The target is a polymerase beta nucleotidyltransferase domain-containing protein, and the sequence used here may cover just one of its domains.

Target sequence: MSLPIRKIIKLEYFYFIMVQLIEDKQISKIIEKAKKDEEVLAVALFGSYLTKKDYNDIDVCLFLDKKYSNLKLSNKKIDYAKEVNENIDVQIFQQLPMYIRMRILKEGKIIFVKDMPSLYDLAFLTIKEYNLYEKYYENYLSKMKNG

Starting nanobody: QVQLQESGGGLVQAGGSLRLSCAASERTISNYNVGWFRQGPGKEREFAAAINAEGGSTYYADSVKGRFTISRDNDKNTVYLQMNSLKPDDTAVYYCAAGRGGSGLFYPYDELYDYWGQGTQVTVSS

The site is largely helical, with a nonpolar surface formed by target Leu105, Ile110, Met116, Leu119, Tyr120, Ala123, Phe124 and Ile127, alongside the charged Lys106, Glu107 and Lys109. The starting nanobody meets it with its CDR3 loop. Residues are numbered sequentially along each chain, without an antibody scheme, and all edits are to the binder. Every structure and change in binding described here is predicted by computer rather than measured.

## Variant 1

G102Y with F106I comes out far behind the starting design in the prediction. Binder Gly102 originally makes a backbone hydrogen bond with target Glu107, while Phe106 rests on target Leu105, Ile110, Leu119, Tyr120 and Ala123. The variant cannot be placed reliably, but tyrosine may crowd the backbone contact while isoleucine covers less nonpolar surface.

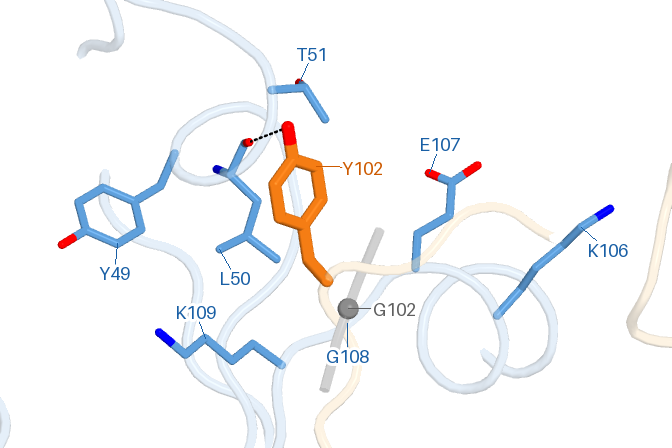
G102Y near target Lys106 to Lys109, with the old residue gray, the new orange and the target blue. Only one of the repeated predictions is pictured each time, with dashes for its possible hydrogen bonds; a bond that most other predictions lack is treated as absent in the text.

## Variant 2

Paired with Y107G, F106I comes out behind in the prediction. Binder Tyr107 only grazes target Tyr120, so losing the broad packing of Phe106 is a plausible cause, though glycine could also loosen the loop. No dependable pose emerges, and the starting design remains the current lead.

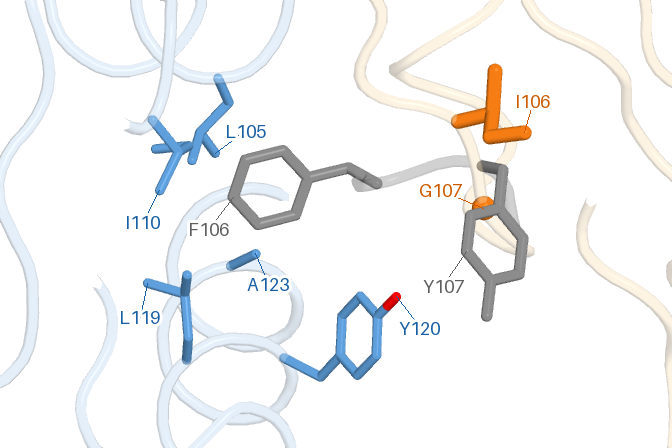
F106I and Y107G on the earlier pose, beside target Leu105, Ile110 and Tyr120.

## Variant 3

The prediction puts L105G with L112F far behind. In the current lead, binder Leu105 packs against target Ile110 and Met116, and binder Leu112 against target Leu105, Lys106 and Ile127. The new contacts are uncertain, but glycine removes one nonpolar side chain and phenylalanine may be too bulky to replace the other.

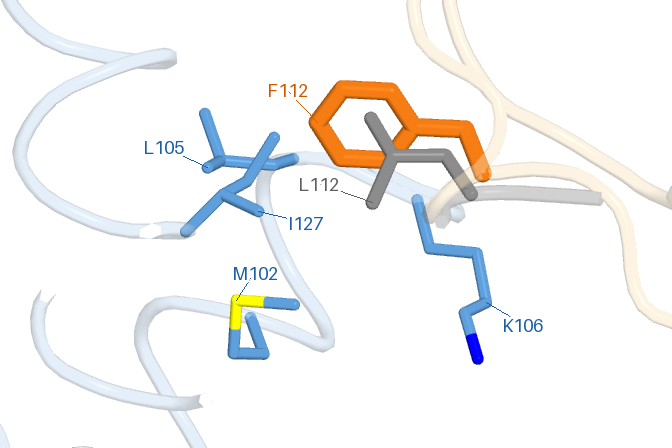
L112F on the earlier pose, among target Met102, Leu105, Lys106 and Ile127.

## Variant 4

Y107R plus Y109L comes out far behind in the prediction. Binder Tyr109 lies against target Tyr120, Phe124 and Ile127 and hydrogen bonds to the Tyr120 backbone. Leucine has neither ring nor hydroxyl, although without a trustworthy pose the arginine may be equally responsible.

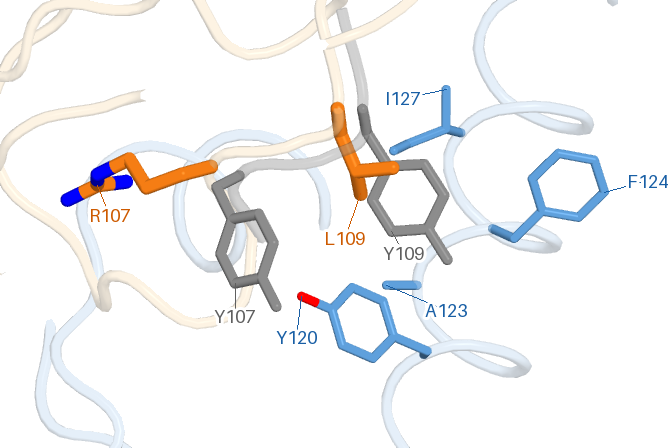
Y109L and Y107R with target Tyr120, Ala123, Phe124 and Ile127.

## Variant 5

Together, Y109M and E111I fall behind in the prediction. Both original residues touch target Ile127, and their replacements cannot be located with confidence. Nonpolar character alone seems insufficient here, perhaps because methionine lacks a flat ring.

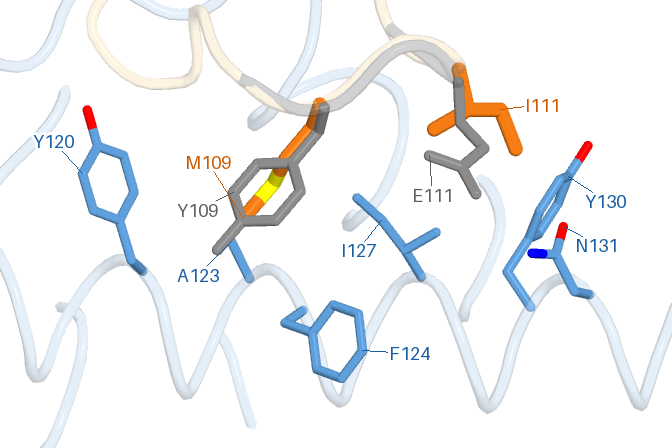
Y109M and E111I near target Phe124, Ile127 and Asn131.

## Variant 6

With F106E and Y107I, the design comes out far behind in the prediction. Its placement is unresolved, but glutamate would bring a charge onto the nonpolar patch that binder Phe106 covers, probably a greater cost than altering the peripheral Tyr107.

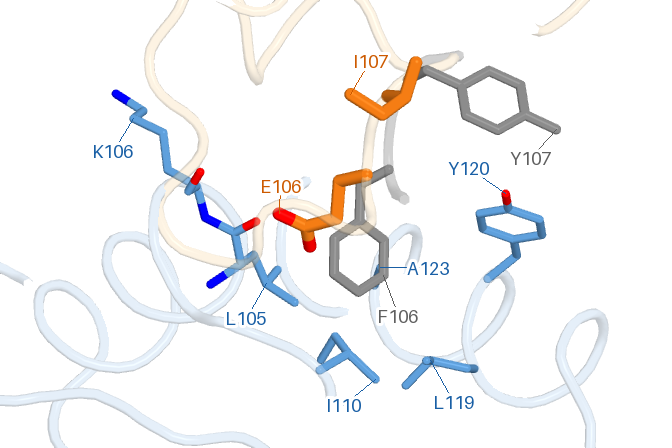
F106E and Y107I on the earlier pose, facing target Leu105, Ile110 and Tyr120.

## Variant 7

R100E with L112Q lands far behind in the prediction. Binder Arg100 only brushes target Lys106 and Glu107, whereas Leu112 sits on nonpolar surface. No clear pose results; polar glutamine may suit that surface poorly, and the new glutamate may repel target Glu107.

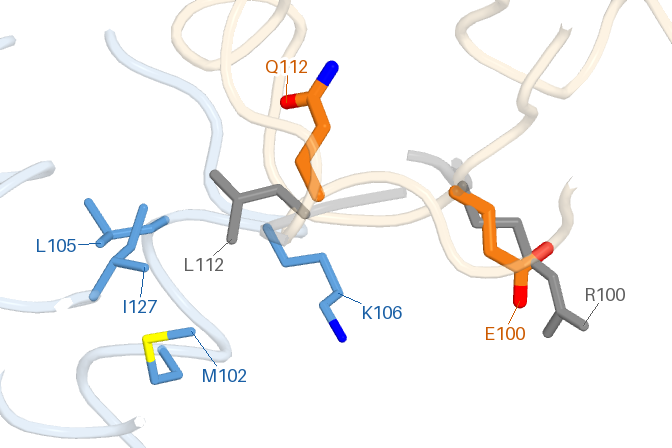
L112Q and R100E on the earlier pose, with target Leu105, Lys106 and Ile127.

## Variant 8

In the prediction, S103E with Y107M comes out far behind. Binder Ser103 hydrogen bonds to the backbones of target Gly108 and Ile110. A longer, charged side chain may not fit there, though the variant has no reliable pose and the methionine could contribute.

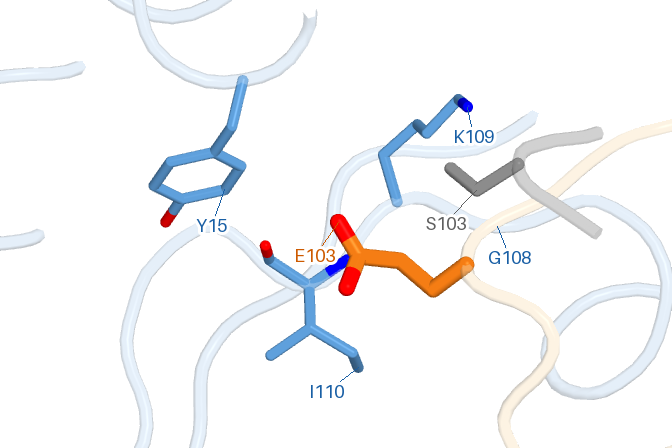
S103E beside target Gly108, Lys109 and Ile110.

## Variant 9

G101E with D114S comes out ahead in the prediction and becomes the current lead. Where binder Gly101 hardly reached the target, Glu101 packs against target Lys109, plausibly helped by their opposite charges. Binder Pro108 also gains contact with target Tyr120. In exchange, Ser114 gives up the salt bridge from Asp114 to target Lys106, and binder Ser103 loses its hydrogen bonds. Neither edit can be credited alone.

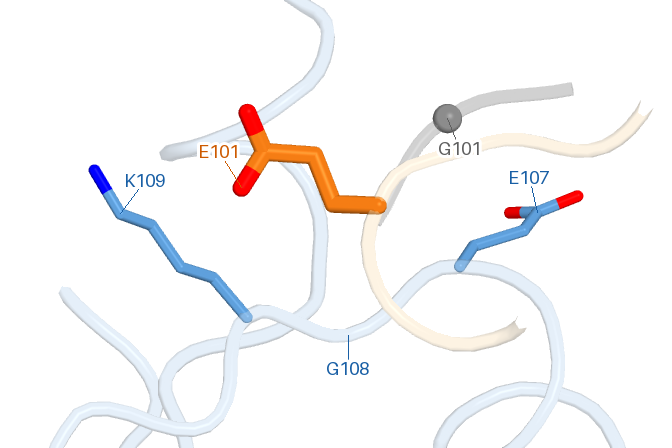
G101E beside target Glu107, Gly108 and Lys109.

## Variant 10

G102D and L112W leave the design far behind the current lead in the prediction. In that lead, binder Gly102 bonds to the backbone of target Gly108, and Leu112 keeps its packing. The new arrangement is uncertain, but both edits add bulk where space may be limited.

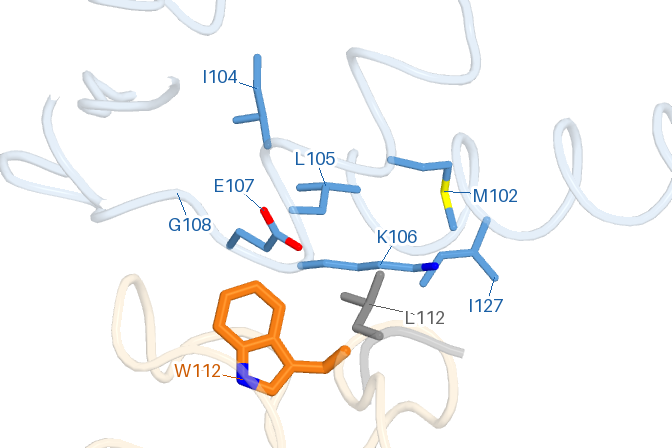
L112W on the earlier pose, among target Leu105, Lys106 and Ile127.

## Variant 11

The pair Y109W and E111W comes out far behind in the prediction. Binder Tyr109 contacts target Phe124 and Ile127, while Glu111 touches target Ile127 and hydrogen bonds to target Asn131. Two tryptophans may overcrowd this helix face, though no firm pose confirms it.

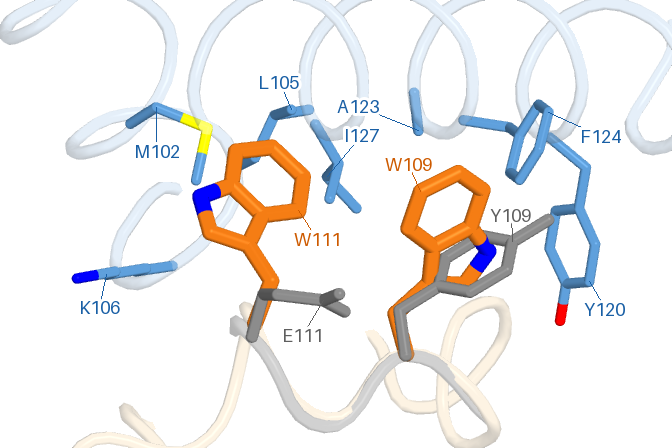
Y109W and E111W on the earlier pose, near target Tyr120, Phe124 and Ile127.

## Variant 12

The prediction places G102S with E111K far behind. Even serine may hinder the close approach of binder Gly102 to target Gly108, and lysine reverses the charge beside target Asn131. The variant's own contacts cannot be established.

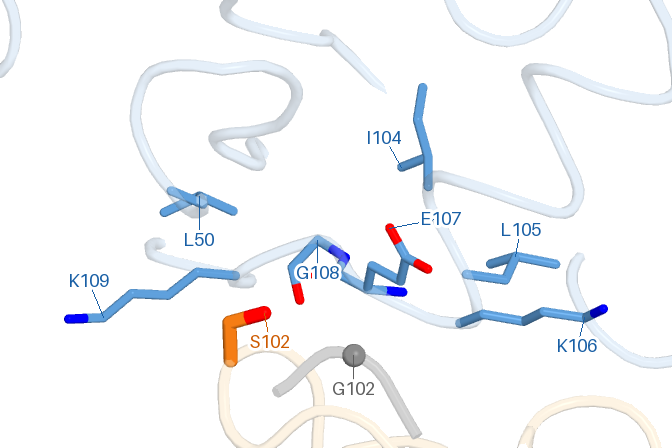
G102S on the earlier pose, alongside target Ile104 to Lys109.

## Variant 13

E101Q with G102N comes out far behind in the prediction. Binder Gln101 still meets target Lys109 and adds target Gly108. Asn102 hydrogen bonds to the backbones of target Ile104, Leu105, Gly108 and Ile110, where glycine bonded only to Gly108. These richer contacts do not explain the result. Possible costs include the lost charge at 101, burial of a polar amide, and binder Arg100 losing its packing against target Glu107.

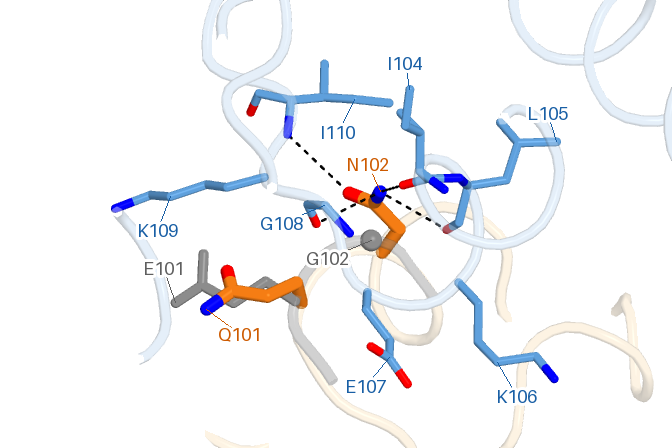
G102N and E101Q with target Ile104 to Ile110.

## Variant 14

Combining L105R and E111D puts the design far behind in the prediction. With no convincing pose, the reasons are tentative: arginine would carry charge to target Ile110 and Met116, and the shorter aspartate may not reach target Asn131.

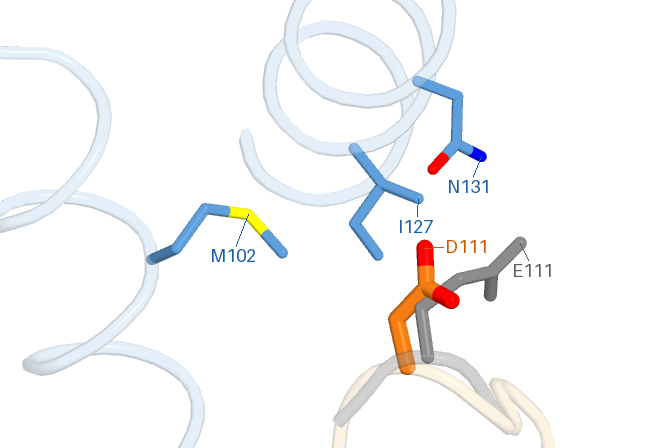
E111D on the earlier pose, near target Met102, Ile127 and Asn131.

## Variant 15

L105I with P108I comes out ahead in the prediction, and both edits join the current lead. Binder Ile105 keeps leucine's packing against target Ile110 and Met116 and its backbone hydrogen bond to target Tyr120. Ile108 touches that tyrosine as proline did, while binder Glu111 loses its bond to target Asn131. The contacts leave the gain unexplained; a closer fit or release of proline's backbone constraint may contribute.

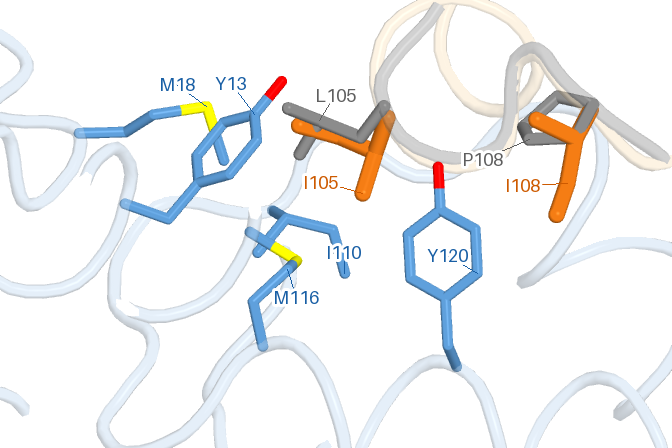
L105I and P108I near target Ile110, Met116 and Tyr120, with the old binder laid onto the new pose.

## Variant 16

R100Y plus E111N finishes far behind in the prediction. In the current lead, binder Arg100 forms a salt bridge with target Glu107, and Glu111 leans on target Ile127. Tyrosine cannot supply that charge pairing, a possible cause, though the variant's position is undetermined and asparagine may also matter.

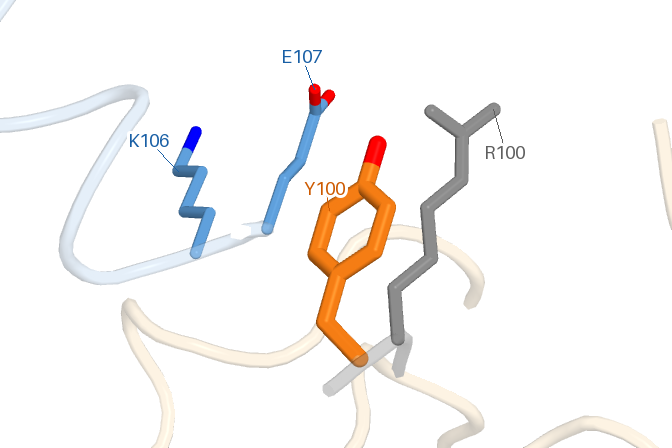
R100Y on the earlier pose, beside target Lys106 and Glu107.

## Variant 17

With N52T and Y109F, the design comes out ahead in the prediction and becomes the current lead. Binder position 52, in CDR2, has no lasting target contact before or after. Phe109 loses the hydrogen bond to the target Tyr120 backbone, keeps the ring's packing and adds target Ile5. This suggests that the ring matters more than the hydroxyl, although an indirect effect of N52T remains possible.

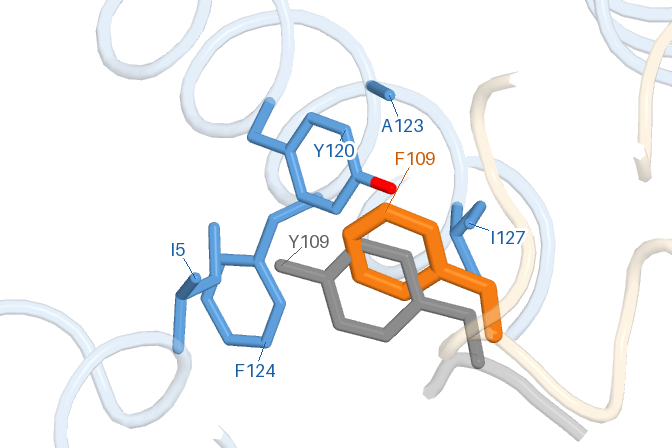
Y109F among target Ile5, Tyr120, Ala123, Phe124 and Ile127.

## Variant 18

Y107E with F109Y comes out far behind in the prediction. Binder Tyr107 only skims target Tyr120, and the variant lacks a credible pose, so contacts explain little. Since earlier leads accommodate Tyr109, suspicion falls mainly on placing a charge at 107 or removing its ring.

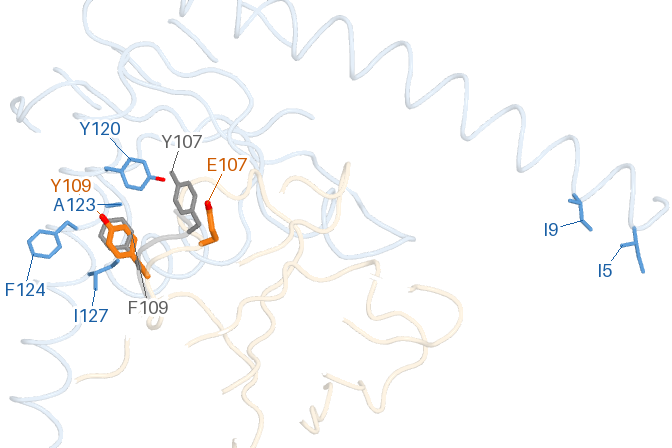
F109Y and Y107E with target Ile5, Ile9, Tyr120 and Phe124.

## The final design

Variant 17 is the best overall and comes out far ahead of the start in the prediction. It carries N52T, G101E, L105I, P108I, Y109F and D114S.

Final sequence: QVQLQESGGGLVQAGGSLRLSCAASERTISNYNVGWFRQGPGKEREFAAAITAEGGSTYYADSVKGRFTISRDNDKNTVYLQMNSLKPDDTAVYYCAAGREGSGIFYIFDELYSYWGQGTQVTVSS

Its interface is confidently predicted and extends beyond CDR3: framework Phe47 rests against target Ile9, and framework Asp62 hydrogen bonds to the backbone of target Lys10.

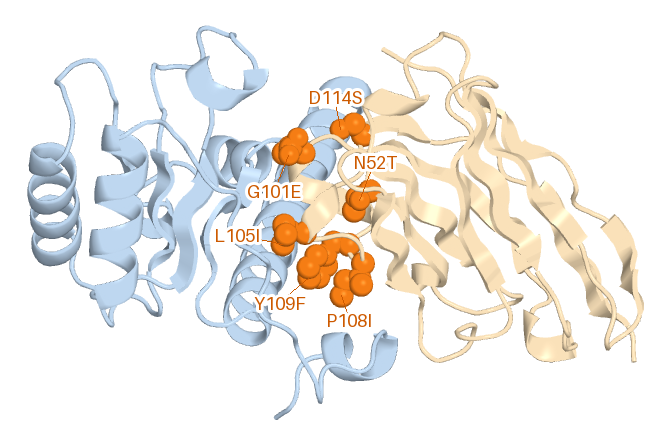
The final complex, with the target pale blue, the binder pale orange and side chains changed from the start as orange spheres.

## What the target wants

The predictions favor a CDR3 that presents well-fitted nonpolar side chains. Binder Phe106 covers the patch around target Leu105, Leu119 and Ala123, and Phe109 lays a second ring against target Tyr120, Phe124 and Ile127. Branched aliphatic residues complete the surface: binder Ile105 on target Ile110 and Met116, Ile108 on target Ile5, Ile9 and Tyr120, and Leu112 on target Leu105, Lys106 and Ile127. At the charged edge, the favored binder has Arg100 beside target Glu107, Glu101 beside target Lys109, and Gly102 for a close backbone hydrogen bond.

The predictions disfavor variants with a side chain at binder position 102, charge at 103, 105 or 106, a missing ring at 106 or 109, tryptophan at 109, or an aromatic or polar residue at 112. Every variant replacing binder Tyr107 or Glu111 also falls behind, despite their modest contacts. Because all edits come in pairs, these preferences for individual positions remain inferences.